# Mutating an antibody Fv against a PTS sugar transporter subunit IIB

The starting design is an antibody Fv whose heavy and light chains both sit against the target, PTS sugar transporter subunit IIB from Naasia. Every structure and binding effect described here is computed, and none is measured.

Target: MARVLIVCVAGVSGTFLARRIRALDAELQPVVVPLDSVPEEAAHCDAVLVAPQLAERLDSVRILVGEAPVGLLPPTAFGADGASAAVAQARELLAAASYRGTPIPETKE

Starting design: VH: QVQLQESGPGLVAPSQSLSITCTVSGFSLTDSYVNWVRQPPGKGLEWLGMIANDGDTAYNSALKSRLSISKDNSKSQVFLKMNSLHTDDTARYYCARIGDYGMDYWGQGTTLTVSS VL: DIVLTQSPASLSASVGETVTITCRASGNIYRRVAWYQQKQGKSPQLLVYYASELADGVPSRFSGSGSGTQYSLKINSLQPEDFGSYYCQHSNEFPLTFGGGTKLEIK

Modelled complex:
Amino acid sequence: MARVLIVCVAGVSGTFLARRIRALDAELQPVVVPLDSVPEEAAHCDAVLVAPQLAERLDSVRILVGEAPVGLLPPTAFGADGASAAVAQARELLAAASYRGTPIPETKE
Amino acid sequence: QVQLQESGPGLVAPSQSLSITCTVSGFSLTDSYVNWVRQPPGKGLEWLGMIANDGDTAYNSALKSRLSISKDNSKSQVFLKMNSLHTDDTARYYCARIGDYGMDYWGQGTTLTVSS
Amino acid sequence: DIVLTQSPASLSASVGETVTITCRASGNIYRRVAWYQQKQGKSPQLLVYYASELADGVPSRFSGSGSGTQYSLKINSLQPEDFGSYYCQHSNEFPLTFGGGTKLEIK
Repeated sequence: MARVLIVCVAGVSGTFLARRIRALDAELQPVVVPLDSVPEEAAHCDAVLVAPQLAERLDSVRILVGEAPVGLLPPTAFGADGASAAVAQARELLAAASYRGTPIPETKE
Repeated sequence: QVQLQESGPGLVAPSQSLSITCTVSGFSLTDSYVNWVRQPPGKGLEWLGMIANDGDTAYNSALKSRLSISKDNSKSQVFLKMNSLHTDDTARYYCARIGDYGMDYWGQGTTLTVSS
Repeated sequence: DIVLTQSPASLSASVGETVTITCRASGNIYRRVAWYQQKQGKSPQLLVYYASELADGVPSRFSGSGSGTQYSLKINSLQPEDFGSYYCQHSNEFPLTFGGGTKLEIK
């Protein structure tokens, strides 16, 4: 079971997204939190997904979270098919984190 | 000019079903989340459920087996149905829009009396 | 389900006084708290959202605060139009729930 923080401004759209994520992948445990709760919740999470409304705060979230991987949700995440994209992104972040014990720098071309 | 207005039967016998319509204007149901809330006489507010922009729903845990919320986006209407009415279901019934910021617009409510 | 416990259930106060109403949640609701005012015979009206943000048109004598499981609504320098009932409500998870309410009356 992987705990995934969903960082968003308000609760209702995030709460529906979290429920949809759980329905698509039972191994994910999404937790919807506001930005100011990230320091408390980051110690207990495996990955972080940031709502698009907080795109300008992404670097701040990375600092607050520390070592857990952080991604930015696409604007479509809160639409009818957005949960599939969120699940795929969470899985990609979790897969990247599994190599942390032997860090190998990625070369971007 | 965001407005919500409830309409319902007023008086219903026990064991029957309730159907209340919320007609909205000034916003689109495809971009919004609408709640149903009731208030028994002299008592507090009770959340019944909501319908999301895409038609997904959530319900009060204790009432879920008796409740159904649906909508017609083209008619700007949200519907509440409740089966197997009891006298305890006597209340004022509200619909309210919720954005990310709380329930910012409410209808005036419609009173349901469940009495034989 | 998250239970919201408001205190006090009723309160008498005079115009010009300052009052505080509290809302305790049975679990962390991450500041996803709204406060509503309901005058007799009227629909509720949003006062505060996200624990501390004032809704449009709400006088600055209202303020919200809190985090975790404890939240408050403060009304400074009460006015005659402030008497009525007040409810907290969370939107952290389903089901959404309201507090039991606080009735604010003229002393």

Numbering is sequential along each chain and follows no antibody scheme. Binder residues are marked heavy or light; all others belong to the target.

Heavy Y33, M50, A52 and I98, with light F94, cover a helical face bearing V12, S13, T15 and F16. Further along it, heavy D54 pairs with R20, and heavy D56 with R19 and R20. Light Y30 and Y50 rest around the strand holding V33 and P34, while light R31 forms a salt bridge with D36.

Each mutant is built on and compared with the best design so far, called the template.

## Light R32->G

What is the binding consequence of light R32->G? Enhanced binding is predicted. The CDR-L1 arginine only grazes the target around A10, G11 and V32 to P34, and glycine makes no lasting contact. Elsewhere, heavy A58 gains packing on F16 and heavy Y101 on G11. Removing a bulky, poorly engaged side chain may let the Fv settle. This mutant becomes the template.

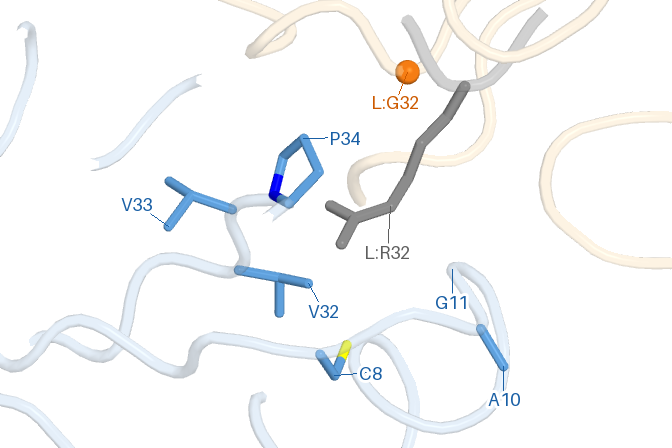
Light R32->G near A10, G11 and V32 to P34, with the old side chain gray, the new orange and target residues blue. The close-ups each come from a single predicted structure, whose polar contacts are dashed; the text follows the consensus of the predictions, so the two can differ.

## Heavy M50->R

Does heavy M50->R compromise recognition of the target? Yes, severely, the prediction says. The CDR-H2 methionine lies against V12 and F16, whereas the mutant has no reliable pose. A charge is probably costly to bury against these nonpolar residues.

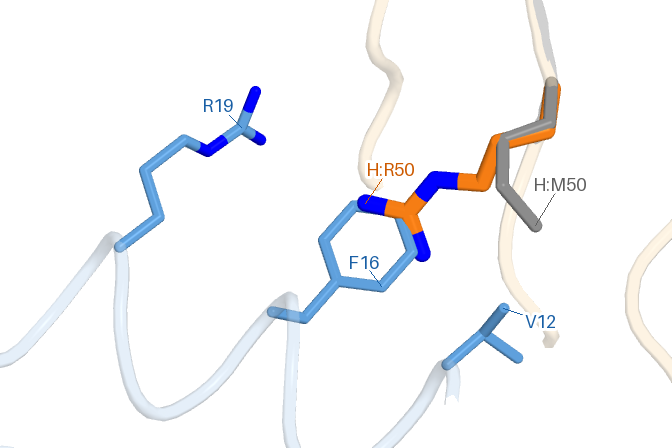
Heavy M50->R, overlaid on the template's pose, beside V12, F16 and R19.

## Heavy A52->K, heavy Y101->S and light F94->R

Is this mutant an improvement or a regression? A large predicted regression. In the template, heavy A52 touches F16, heavy Y101 meets G11 and P34, and light F94 in CDR-L3 covers T15, F16 and R19. The mutant cannot be placed with confidence. New positive charges near F16 and R19 are plausible culprits, but no mutation is isolated.

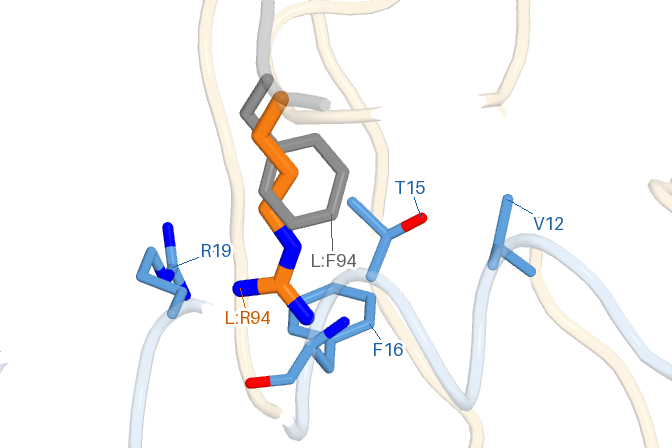
Light F94->R, overlaid on the template's pose, beside T15, F16 and R19.

## Heavy D56->N

How is binding affected by heavy D56->N? Very negatively, by computation. Asparagine keeps this CDR-H2 position against F16 but loses the salt bridges to R19 and R20. New heavy D100 packing on V9 and A10 does not compensate. Since the side chains are nearly the same size, the missing negative charge is the likely cause.

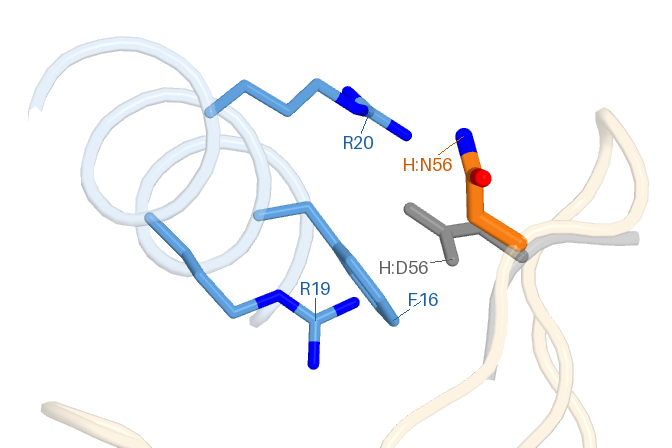
Heavy D56->N beside F16, R19 and R20.

## Light G32->R, light Y50->V and light L96->F

Should this mutant be prioritized? Yes; predicted binding rises. The restored light R32 now hydrogen bonds to T15 and the G11 backbone and leans on V32. In CDR-L2, light V50 trades the tyrosine's hydrogen bond with D36 for packing on A10, keeping P34. In CDR-L3, light F96 reaches V12, which leucine did not steadily touch. Light R31 also regains its salt bridge with D36.

The arginine is better engaged than at the start, perhaps because its surroundings have changed, though credit belongs to the set. All three mutations pass into the new template.

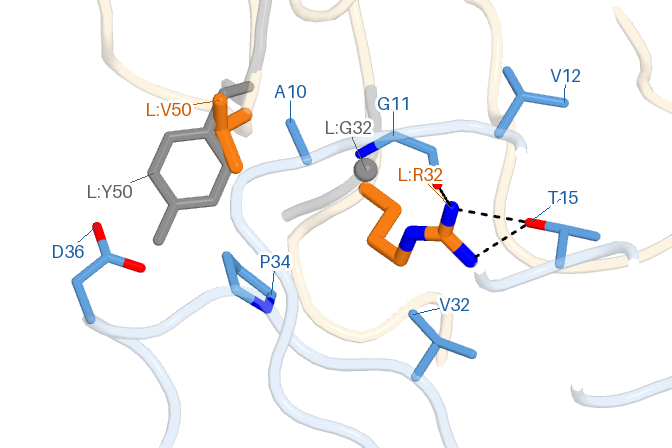
Light Y50->V and G32->R among A10, G11, T15, V32, P34 and D36.

## Heavy D56->F, heavy D100->A and light R32->Y

What do these mutations mean for binding? Greatly reduced binding is expected. No trustworthy pose emerges. The mutant gives up the heavy D56 charge, the light R32 side chain that bonds to G11 and T15, and heavy D100, which only skims A10 and G11. Given heavy D56->N, the first loss could suffice, so light Y32 cannot be judged separately.

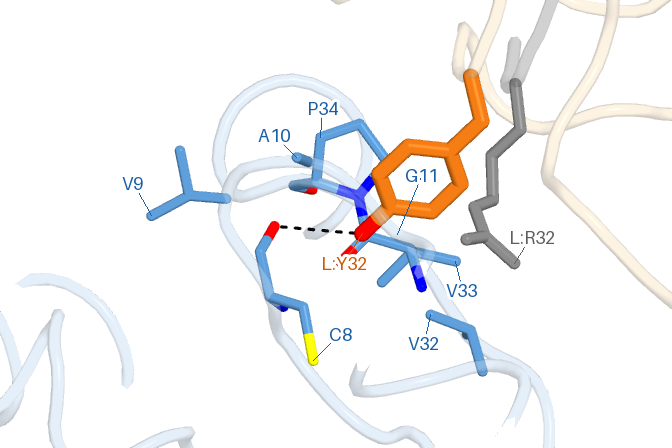
Light R32->Y near A10, G11, V32 and P34.

## Heavy Y101->A

Does heavy Y101->A compromise recognition? No, predicted recognition is essentially unaffected. In this template the CDR-H3 tyrosine merely brushes V9, and alanine makes no persistent contact. Heavy D54 picks up a hydrogen bond to the A80 backbone. The ring appears dispensable, but with no gain the template stays.

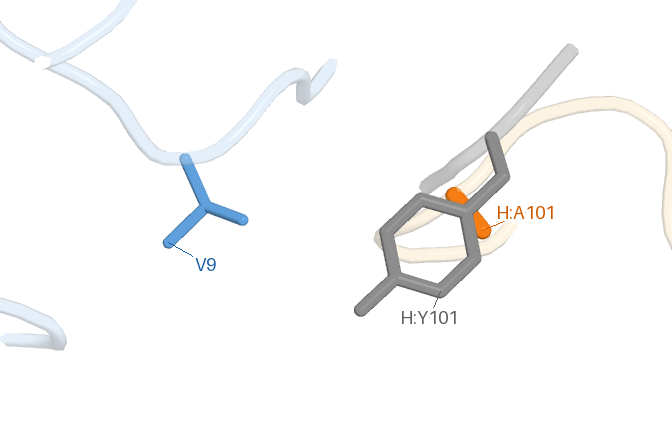
Heavy Y101->A beside V9.

## Heavy D54->Y

Is heavy D54->Y an improvement or a regression over the template? A regression, as modelled. Tyrosine in CDR-H2 lies against R20, G79 and A80, replacing the aspartate's salt bridge with R20. Heavy D56 also loses its pairing with R19. Broader packing seems a poor exchange for charge pairing here.

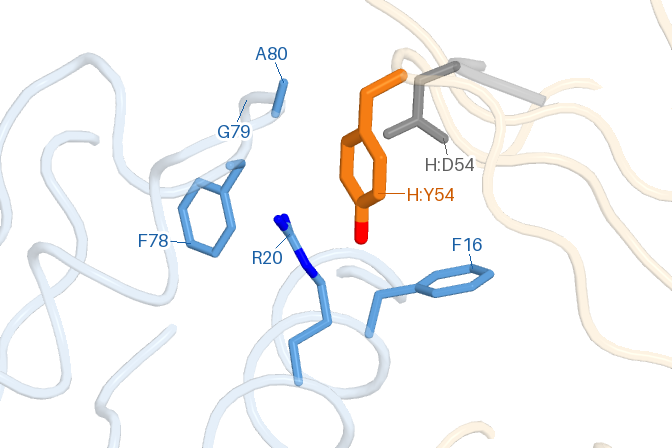
Heavy D54->Y near R20, G79 and A80.

## Heavy A58->W

How does heavy A58->W affect binding? Predicted binding drops sharply. The CDR-H2 alanine hardly reaches R19, while tryptophan packs against both F16 and R19. However, heavy Y33 and M50 lose V12, and heavy D56 loses F16. The large ring may wedge its neighbours off the helix, outweighing its own contacts.

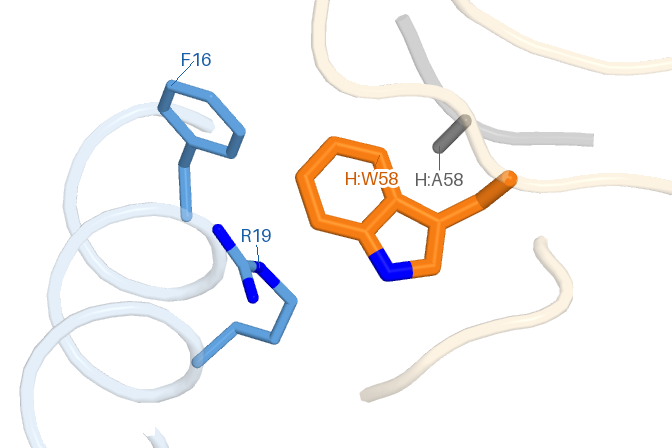
Heavy A58->W beside F16 and R19.

## Light Y30->N, light R32->V and light V50->L

Does this mutant deserve priority? No; expected binding falls steeply. Light Y30 in CDR-L1 hydrogen bonds to R3 and covers V31, V33 and E41; asparagine instead bonds to the V32 backbone and S37. Light V32 lacks the arginine's hydrogen bonds, light L50 loses A10, and both touch only P34. The salt bridge from light R31 to D36 also disappears. Lost coverage of the strand may matter, but the blame cannot be divided.

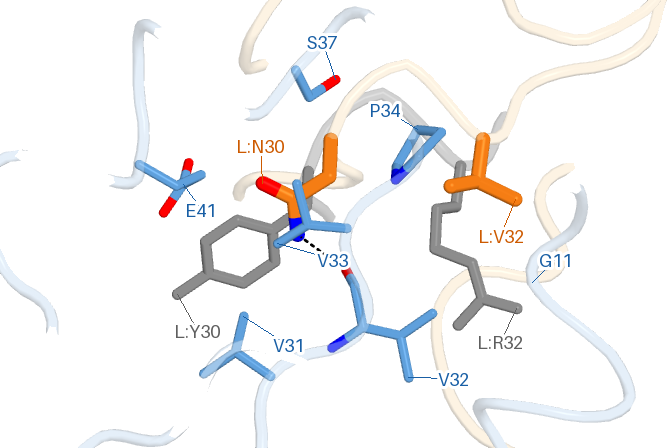
Light Y30->N and R32->V along V31 to P34, with G11, S37 and E41.

## Heavy T57->S

What is the binding consequence of heavy T57->S? Binding is predicted to be about the same. This CDR-H2 residue hydrogen bonds to R19 through its backbone, which serine does equally well. The lost methyl group apparently matters little, and the template is kept.

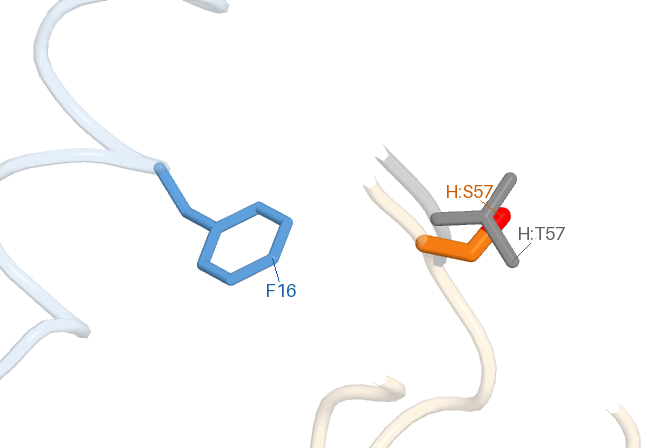
Heavy T57->S near F16.

## Light F96->Q

Is recognition compromised by light F96->Q? Yes, heavily, according to the prediction. Phenylalanine rests on V12, whereas glutamine only skirts V12 and T15. A flexible polar amide is probably a poor substitute for a ring against valine. This suggests that light F96 contributes to the earlier three-mutation gain.

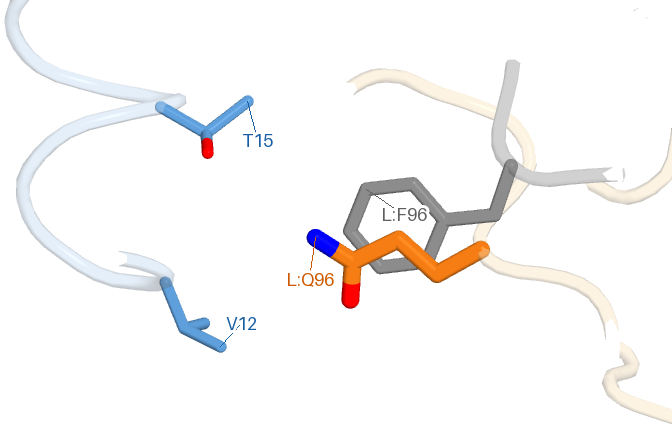
Light F96->Q beside V12 and T15.

## Light R32->F

Does light R32->F improve on the template or regress? Neither; it is predicted to perform on par. The arginine's hydrogen bonds give way to packing across A10, G11 and V32 to P34. Meanwhile, light N92 gains hydrogen bonds to T15 and V32. These contacts seem to offset the loss, so positive charge is not required here. The template retains arginine.

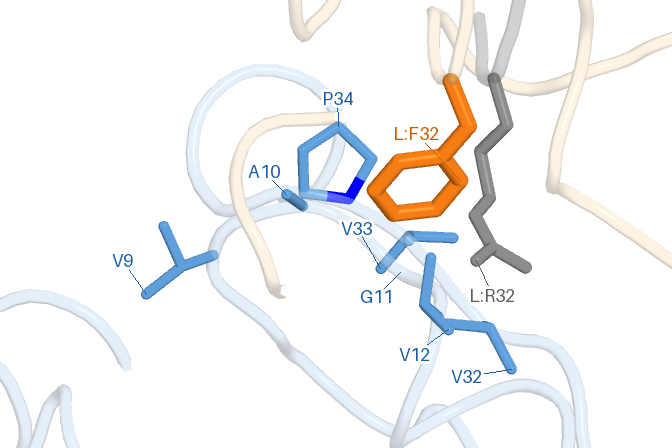
Light R32->F among A10, G11 and V32 to P34.

## Light Y30->F

How is binding affected by light Y30->F? Hardly at all, by computation. Removing the hydroxyl costs the hydrogen bond to R3, but the ring still covers V31, V33 and E41. Packing therefore looks like this residue's main contribution. The template is unchanged.

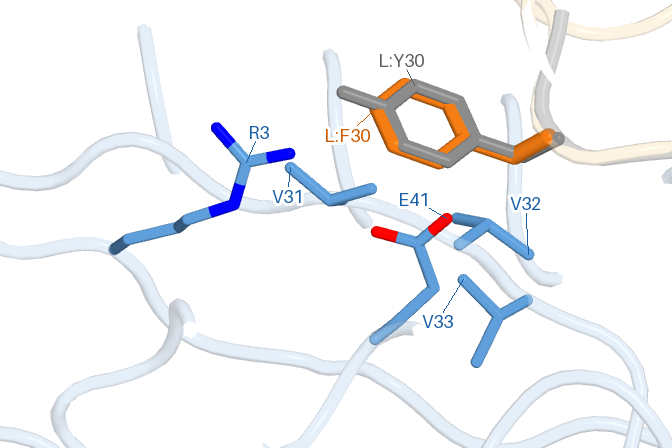
Light Y30->F beside R3, V31, V33 and E41.

## Heavy A52->F, heavy A58->D and heavy Y101->L

Should this combination be prioritized? There is no particular reason; predicted binding is level. Heavy F52 extends the alanine's contact with F16 to R19 and R20, heavy D58 forms a salt bridge with R19, and heavy L101 stays off the target. The pose shifts, however: heavy Y33 loses V12 and S13, and heavy M50 loses V12. Gains and losses may cancel, and none of the mutations is kept.

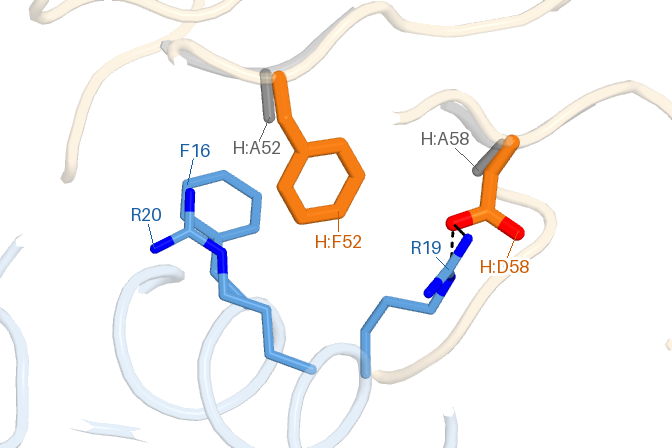
Heavy A52->F and A58->D beside F16, R19 and R20, with the old binder overlaid on the new pose.

## Heavy I98->V, light R31->L and light N92->T

What follows for binding from these mutations? Little predicted change. Heavy V98 in CDR-H3 holds the isoleucine's contact with V12, and light T92 remains marginal near T15. Light L31 replaces the salt bridge to D36 with packing on P34 and D36. That bridge appears replaceable, at least in this combination. The template stands.

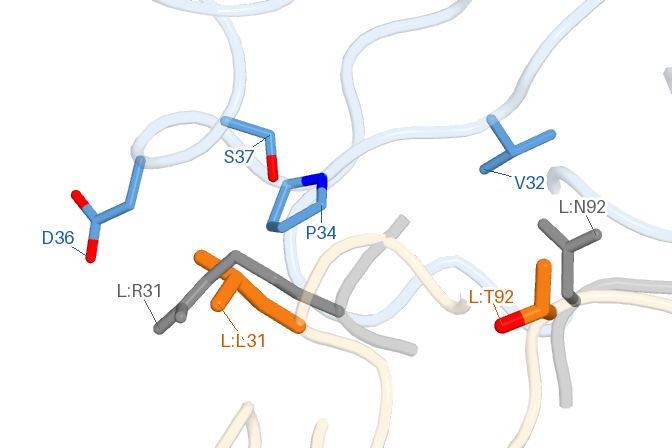
Light R31->L and N92->T near V32, P34, D36 and S37.

## Light R32->D, light S91->L and light E93->F

Does this mutant compromise recognition? Yes, predicted recognition weakens. Light D32 loses the arginine's bonds and packing and only grazes G11. In CDR-L3, light L91 keeps the backbone hydrogen bond to T15, and light F93 scarcely meets T15, like the glutamate before it. A charge left without a partner at light 32 may be responsible, though it is not tested alone.

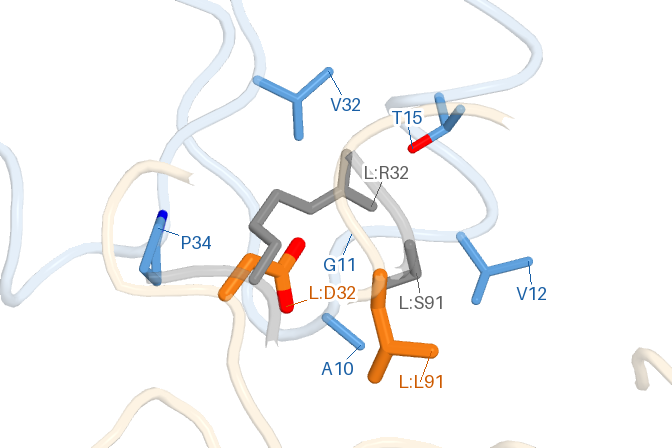
Light R32->D and S91->L near G11, T15 and V32.

## Heavy Y33->G, heavy D56->N and heavy Y101->S

Is this mutant an advance or a regression? A large regression is predicted. Glycine in CDR-H1 abandons the tyrosine's packing on V12, S13 and F16. Heavy N56 again lacks the salt bridges to R19 and R20, and heavy S101 remains peripheral. Because heavy D56->N is very damaging alone in an earlier template, the cost of losing heavy Y33 stays uncertain.

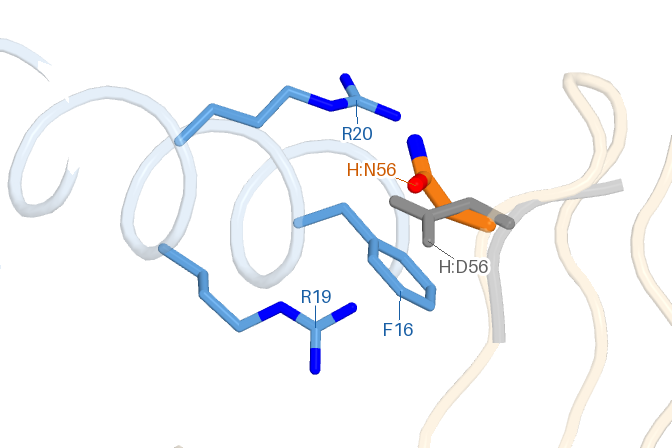
Heavy D56->N with F16, R19 and R20.

## What this target wants from a binder

The best design is the template made by light G32->R, Y50->V and L96->F. Since the arginine is a reversion, it differs from the start only by light Y50->V and L96->F. Its predicted binding is far better than the start's, with moderate confidence in the modelled interface.

Final design: VH: QVQLQESGPGLVAPSQSLSITCTVSGFSLTDSYVNWVRQPPGKGLEWLGMIANDGDTAYNSALKSRLSISKDNSKSQVFLKMNSLHTDDTARYYCARIGDYGMDYWGQGTTLTVSS VL: DIVLTQSPASLSASVGETVTITCRASGNIYRRVAWYQQKQGKSPQLLVYVASELADGVPSRFSGSGSGTQYSLKINSLQPEDFGSYYCQHSNEFPFTFGGGTKLEIK

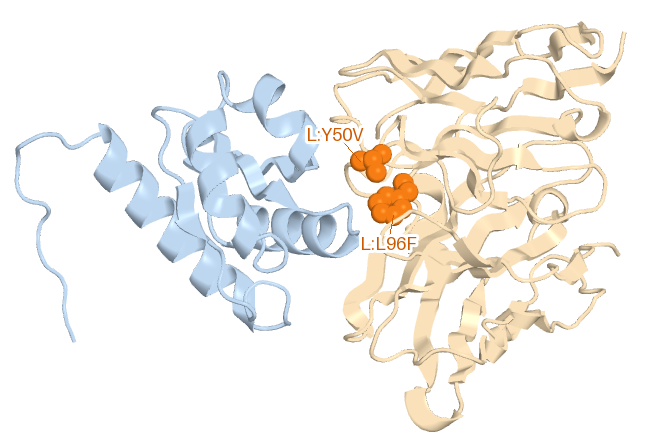
The final complex, with the target pale blue, the binder pale orange and side chains that differ from the start as orange spheres.

The predictions favor nonpolar cover for V12 and F16, and negative charge facing R19 and R20. Single mutants support methionine at heavy 50, phenylalanine at light 96, and aspartate at heavy 54 and especially heavy 56. Heavy Y33 and light F94 also cover this helix, though neither is tested alone.

Beside the strand, they favor an aromatic ring at light 30, with valine at light 50 and either arginine or phenylalanine at light 32. Heavy 57 accepts serine, and heavy 101 needs no ring.

They argue against charged or polar replacements for the side chains covering V12, against neutralizing the CDR-H2 aspartates, and against tryptophan at heavy 58, where new contacts come at the expense of established ones.